A binder for the bacterial thiamine biosynthesis protein ThiS faces a mixed chemical surface. Nonpolar side chains on the target's strands lie beside a charged glutamate, and the neighbouring loops include prolines and a tail ending in two glycines, which have no side chains to grip. The problem is to cover the nonpolar parts without leaving polar groups cut off from both water and a partner.

The target sequence is: MNITINQQATELSDGATVADALAQLAPRPPFAVAINTVFVPKARYAEQALNDGDRLEVISPVTGG

The starting binder is a nanobody: DVQLVESGGGLVQPGGSLRLSCAASGFTSSDAAMSWFRQAPGKEREFIGAIFWRSGRTYYADSEKGRFTISRDNSKNTLYLQMNSLRPEDTAVYYCAAASDIFYLFQGEADYWGQGTLVTVSS

Structure prediction before any mutation:
Amino acid sequence: MNITINQQATELSDGATVADALAQLAPRPPFAVAINTVFVPKARYAEQALNDGDRLEVISPVTGG
Amino acid sequence: DVQLVESGGGLVQPGGSLRLSCAASGFTSSDAAMSWFRQAPGKEREFIGAIFWRSGRTYYADSEKGRFTISRDNSKNTLYLQMNSLRPEDTAVYYCAAASDIFYLFQGEADYWGQGTLVTVSS
Repeated sequence: MNITINQQATELSDGATVADALAQLAPRPPFAVAINTVFVPKARYAEQALNDGDRLEVISPVTGG
Repeated sequence: DVQLVESGGGLVQPGGSLRLSCAASGFTSSDAAMSWFRQAPGKEREFIGAIFWRSGRTYYADSEKGRFTISRDNSKNTLYLQMNSLRPEDTAVYYCAAASDIFYLFQGEADYWGQGTLVTVSS
């Protein structure tokens, strides 16, 4: 399946979850996640399925500079 | 220094609509974010949604799913929550919150909280 992560095209296996997408992206903690502008709590990462065309956002605190 | 004052709460019938306002004083909007939370009796405080103040980009909790809309008016330094198709389970104290970064609002943290405004949905 094809999704975007922070507007960058990304290919994942069918049936992938938010946890799978994060494992591939390996963002530096801490961060928050939204799918199609809907907030996803961390406790739901492993169970939240992704669909083809989803827009995943990984949101980190602004560090400046 | 920042003060947040919610208003617009009250009694409304199921299926009705209500618009809440949050007037902010002392708040600079350049990098800040604001949010609405609510707390029903006996429950944990619940995230409703958040907005980047400068861009107006919004995010919502899954539980309200399309019934609530967050907006802001930069000229009045005011945050709004439009609530439609209200249900008895929406009965809660609604809080306005502000933080220097939207990330903290997603975690249920804020630098400033309002006093809350009560919304009661009952026939």

Residues are numbered sequentially along each chain, not by an antibody convention. All structures and effects on binding are a prediction model's plausible estimates, not measurements.

At the start, the binder's CDR2 loop places Tyr59 against target Ala34, Thr37, Glu57 and Ile59. That glutamate accepts a hydrogen bond from the tyrosine and forms a salt bridge with binder Arg57. In the framework, Tyr60 pairs its backbone with those of target Thr37 and Phe39, Phe47 rests on target Phe39, and Asp62 meets target Val38 and Arg44. CDR3 contributes Asp101, Phe103 and Phe106. Each mutant is built from the best design so far, and mutations always refer to the binder.

The first mutant, Ile102→Phe with Phe103→Trp, has far lower predicted affinity than the start. In CDR3, Ile102 only grazes target Ile59, whereas Phe103 lies against target Pro30, Phe31, Ala32 and Pro61. Enlarging both may crowd this patch, but the mutant cannot be placed reliably, so its contacts are unknown.

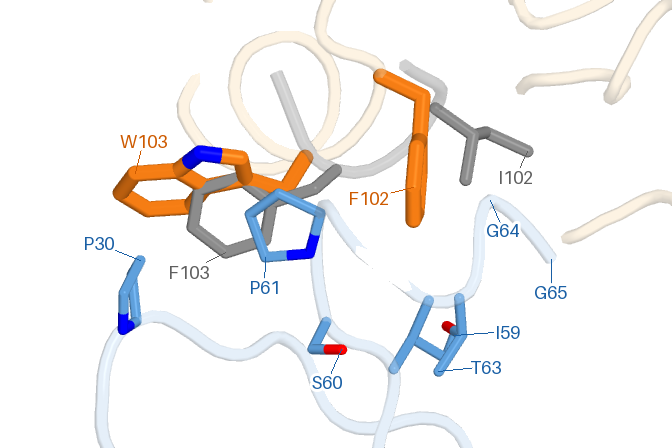
Ile102→Phe and Phe103→Trp near target Pro30, Ile59 and Pro61, with old side chains gray, new ones orange and target residues blue. Here and below, any dashes link polar atoms that lie close in one sampled model; some don't hold up in repeat predictions, and the text doesn't count them.

Following Phe103→Trp and Tyr104→Gln, the binder is predicted to bind more weakly. Tyr104 makes only glancing contact with target Pro61, and again the new binding geometry is uncertain. Suspicion falls on the bulky tryptophan common to both mutants, although neither tests it alone.

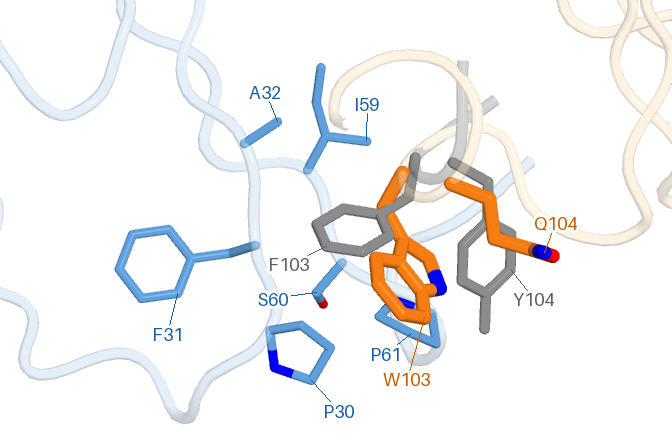
Phe103→Trp and Tyr104→Gln beside target Pro30, Phe31, Ala32 and Pro61.

According to the prediction, Tyr59→Trp, Asp101→Pro and Gln107→Arg make the binder much worse at holding the target. They remove the tyrosine that bonds to target Glu57 and the aspartate that bonds to the backbone of target Val62, and put a charge where Gln107 brushes target Ala32. Any of these could be costly, and no dependable structure distinguishes them.

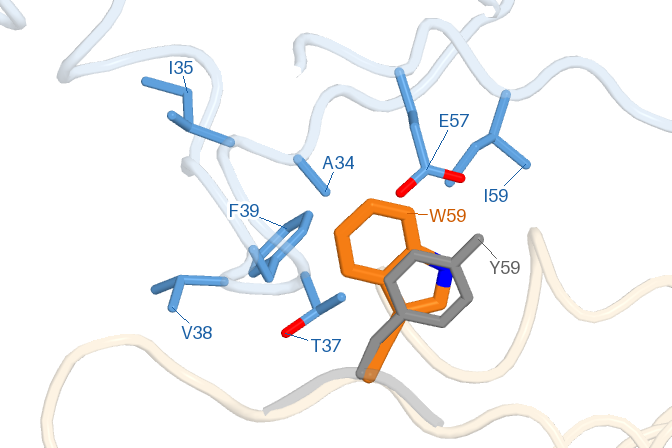
Tyr59→Trp, overlaid on the earlier design's pose, near target Ala34, Thr37, Glu57 and Ile59.

The mutant Phe103→Leu with Gln107→Met has higher computed affinity and becomes the best design so far. Leucine covers the same target residues as phenylalanine, suggesting that this patch accepts an aliphatic side chain, while Met107 finds no lasting partner. Elsewhere, binder Phe52 settles against target Ile59 and Gly64, and Asp101 loses its hydrogen bond. The gain may come from this resettling and cannot be assigned to either mutation.

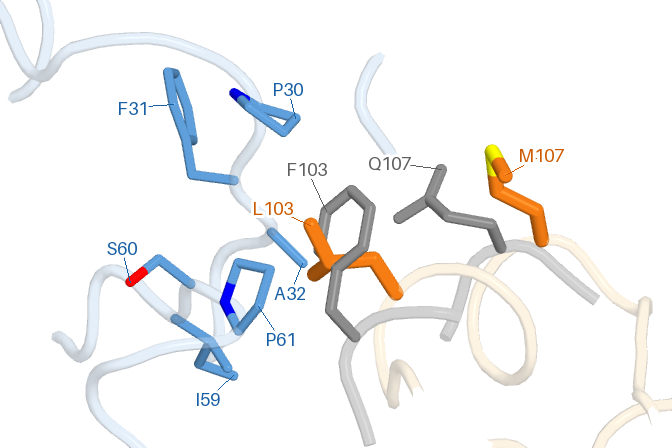
Phe103→Leu and Gln107→Met with target Pro30, Phe31, Ala32 and Pro61.

With Phe52→Leu, Tyr59→Lys and Asp101→Leu, binding is expected to be far weaker. CDR2 gives up both aromatic rings that lie on target Ile59, and CDR3 loses the aspartate resting on target Pro61. Lysine could in principle pair with target Glu57 but offers no broad, flat face. The new contacts cannot be established.

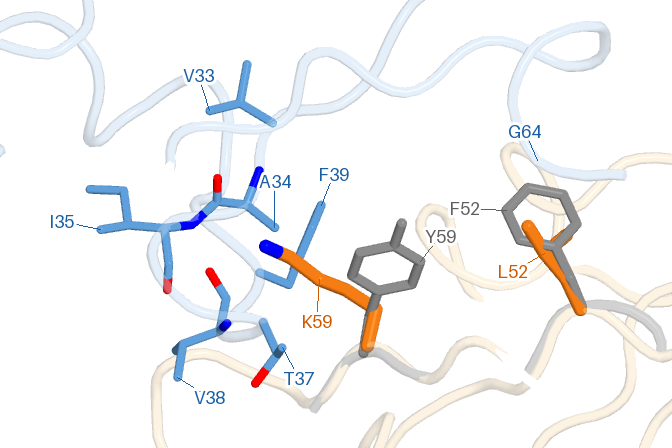
Tyr59→Lys and Phe52→Leu, superimposed on the earlier pose, near target Ala34, Thr37 and Gly64.

In the model, Phe52→Pro and Ser55→Gly greatly loosen the binder's hold. Phe52 covers target Ile59 and Gly64, and Ser55 hydrogen-bonds to the backbone of that glycine. Neither replacement keeps a steady contact. Proline restricts a backbone and glycine frees it, so the shape of CDR2 may also suffer.

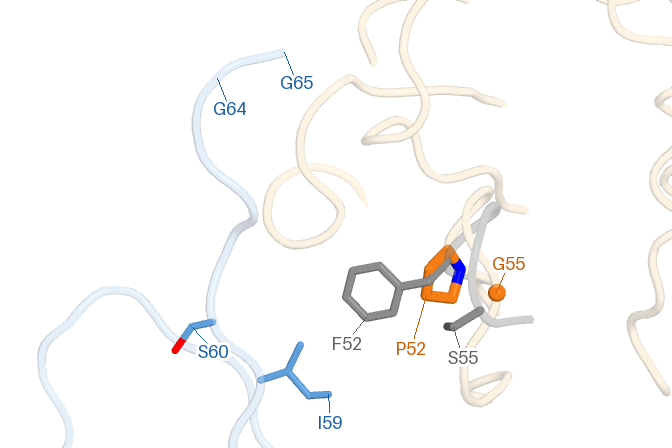
Phe52→Pro and Ser55→Gly beside target Ile59, Gly64 and Gly65.

The mutant Thr58→Ala with Asp101→Ser has predicted affinity similar to that of the best design so far, and is not carried forward. Binder position 58 skims target Thr37 with either side chain, and serine touches target Pro61 more lightly than aspartate does. The negative charge at binder position 101 therefore appears dispensable here.

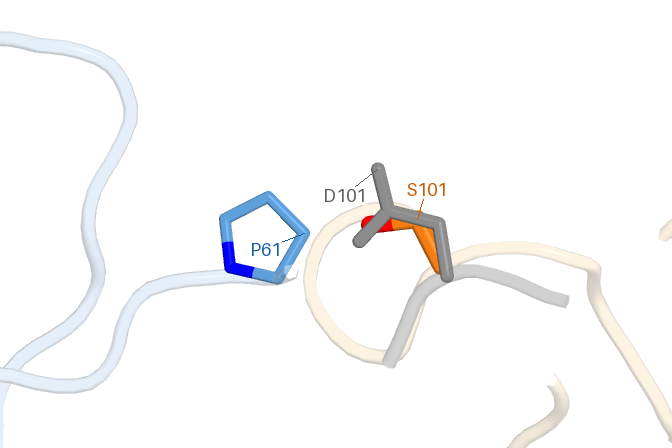
Asp101→Ser next to target Pro61.

Following Tyr59→Asn, Asp101→Ile and Leu103→Met, modelled binding is far weaker. Asparagine is probably too short to span the target's strands from Ala34 to Ile59 as tyrosine does, and the other mutations alter side chains that rest on target Pro61. Without a trustworthy structure, the cause stays open.

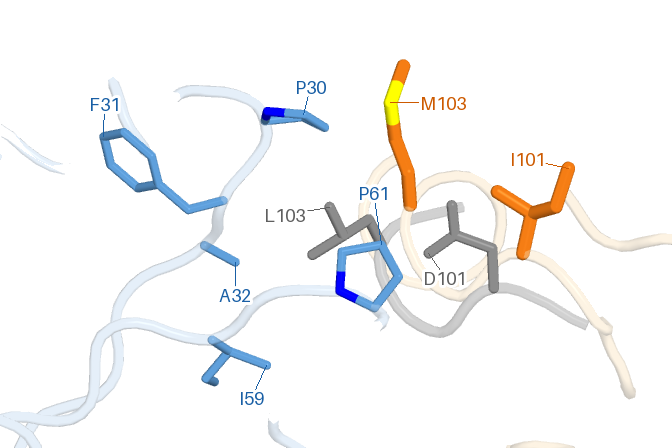
Leu103→Met and Asp101→Ile, overlaid on the earlier pose, near target Pro30, Phe31, Ala32 and Pro61.

Phe52→Gln, Ser55→Leu and Asp101→Phe are predicted to make the binder worse at holding the target. Glutamine forms a hydrogen bond to the backbone of target Gly64, but Leu55 forfeits the serine's bond to the same residue. Phe101 merely grazes target Gly65 instead of resting on Pro61. One hydrogen bond thus replaces another while packing is lost, which plausibly explains the decline.

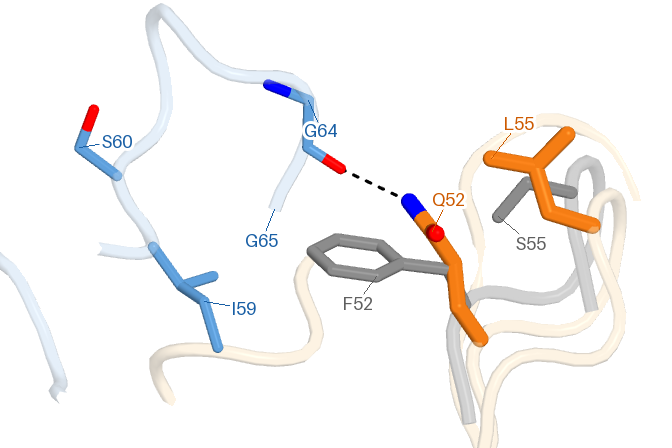
Phe52→Gln and Ser55→Leu beside target Ile59, Gly64 and Gly65.

The mutant Arg57→Leu with Tyr59→Phe has much lower computed affinity. Phenylalanine covers the same target residues as tyrosine but lacks the hydroxyl that bonds to target Glu57, and leucine cannot replace the arginine's salt bridge. The glutamate is probably left partly buried without either partner, though the two losses cannot be weighed separately.

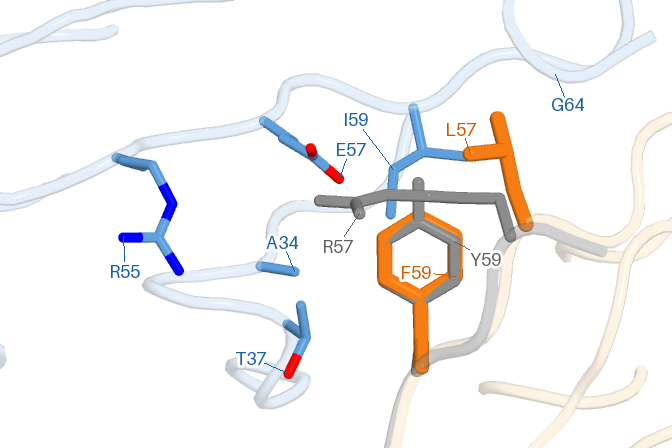
Tyr59→Phe and Arg57→Leu around target Ala34, Thr37, Glu57 and Ile59.

Following Phe52→Arg, Asp101→Ser and Leu103→Phe, the binder is expected to bind more strongly, and this mutant becomes the best design so far. Arg52 trades the ring's packing for a hydrogen bond to the backbone of target Gly65, while Ser101 makes only light contacts. The restored Phe103 covers the leucine's patch and target Ser60 as well. Binder Tyr104 now lies on target Pro61 and binder Met107 on target Phe39, so a better-seated CDR3 may account for the gain.

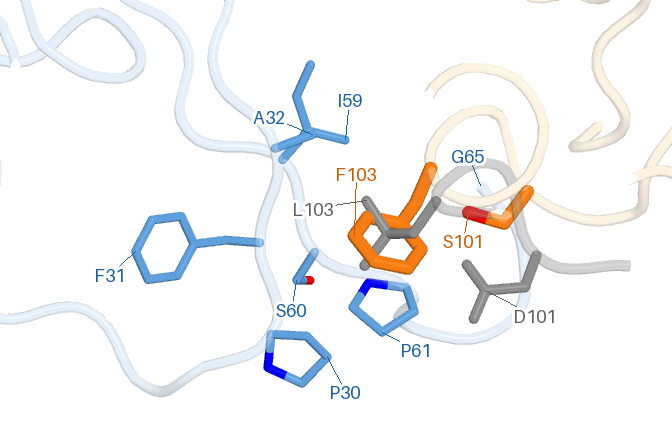
Leu103→Phe and Asp101→Ser with target Pro30, Phe31, Ser60 and Pro61.

According to the prediction, Phe103→Leu and Tyr104→Phe weaken the binder's hold. Leucine keeps the same target neighbours, but Phe104 slips away from target Pro61, and binder Met107 leaves target Phe39. Since Leu103 belonged to an earlier improvement, either the tyrosine's hydroxyl matters or the value of leucine depends on its surroundings.

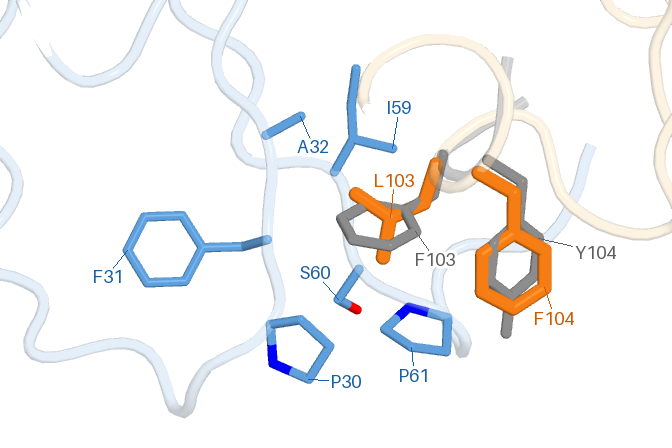
Phe103→Leu and Tyr104→Phe near target Pro30, Ala32, Ser60 and Pro61.

The mutant Asp31→Arg with Arg52→Phe has higher predicted affinity and becomes the best design so far. The returning Phe52 lies along target Thr63, Gly64 and Gly65, where bare glycine backbone suits a flat ring, and binder Ser55 gains a hydrogen bond to the backbone of target Gly65. In CDR1, position 31 only skims the tail before and after. Its reversed charge might suit the target's nearby terminal carboxylate, but neither mutation is tested alone.

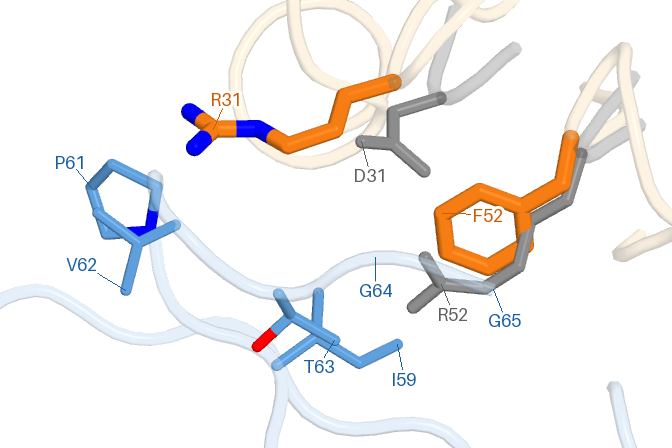
Arg52→Phe and Asp31→Arg along the target's tail from Pro61 to Gly65.

Following Arg57→Lys and Phe103→Pro, computed binding is far weaker. Lysine keeps the salt bridge to target Glu57 but brings its charge close to target Arg55, inviting repulsion. Proline touches target Ile59 but abandons target Ala32 and Pro61. The disturbance seems to spread, for binder Phe52 and Ser55 lose contacts with the tail, and binder Asp62 loses its salt bridge to target Arg44.

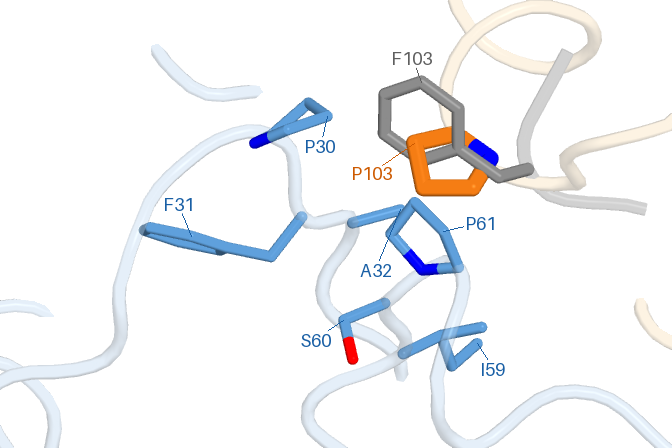
Phe103→Pro beside target Pro30, Phe31, Ile59 and Ser60.

In the model, Phe103→Ile and Phe106→Trp make the binder worse at holding the target. Isoleucine no longer reaches target Ser60, and tryptophan, though still on target Ala32 and Phe39, exchanges target Ile59 for Pro41. Binder Tyr59 gains contact with target Phe39, but Met107 loses it, and Ser55 releases the tail. Both replacements are hydrophobic, so the likely fault is shape.

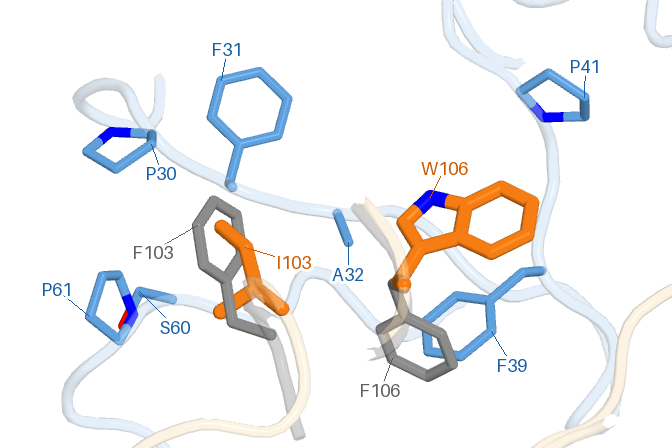
Phe103→Ile and Phe106→Trp with target Pro30, Ala32, Phe39 and Pro41.

The mutant Ser101→Trp with Met107→Phe has far lower predicted affinity. In the best design so far, Ser101 rests on target Pro61 and hydrogen-bonds to its backbone. Tryptophan loses that bond while spreading from target Pro61 to Gly64, and Phe107 meets target Ala32 rather than Phe39. Binder Phe47 also leaves target Phe39, and Ser55 loses its bond to target Gly65. The added bulk may pry established contacts apart.

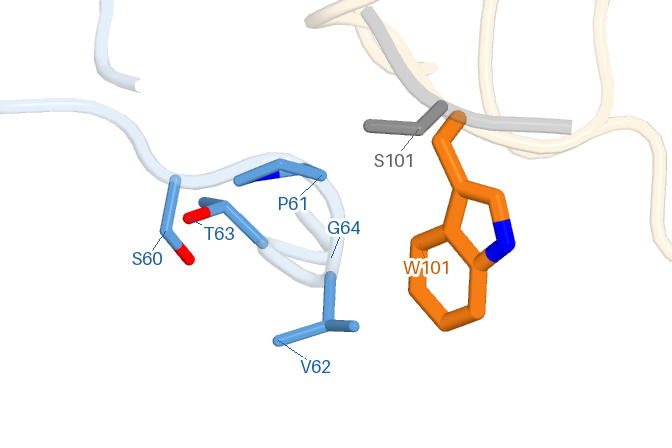
Ser101→Trp against the target segment from Ser60 to Gly64.

The best design overall differs from the start by Asp31→Arg, Asp101→Ser and Gln107→Met. It is predicted to bind far better, and its interface is modelled with confidence.

Its sequence is: DVQLVESGGGLVQPGGSLRLSCAASGFTSSRAAMSWFRQAPGKEREFIGAIFWRSGRTYYADSEKGRFTISRDNSKNTLYLQMNSLRPEDTAVYYCAAASSIFYLFMGEADYWGQGTLVTVSS

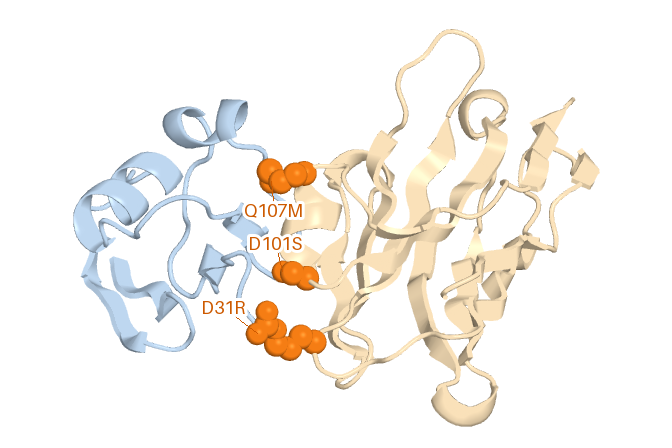
The final complex, with the target pale blue, the binder pale orange and the side chains that differ from the start as orange spheres.

Against this target, the predictions favor a binder that covers the strands while satisfying target Glu57, through a tyrosine at binder position 59 and an arginine at 57. Every mutant that alters either fares far worse, though always in company with other mutations. The framework supplies backbone pairing through Tyr60, packing through Phe47 and a salt bridge through Asp62, none of which is tested by mutation. For the glycine tail, the favored arrangement is a flat ring at binder position 52 and a small hydrogen-bonding serine at 55, with arginine nearby at 31.

In CDR3, the predictions favor a small polar residue at 101, phenylalanine or in some settings leucine at 103, tyrosine at 104 against target Pro61, and Phe106 and Met107 around target Phe39. They argue against prolines in the contact loops, against tryptophan in place of smaller side chains, and against extra nonpolar contact bought at the cost of existing hydrogen bonds and salt bridges.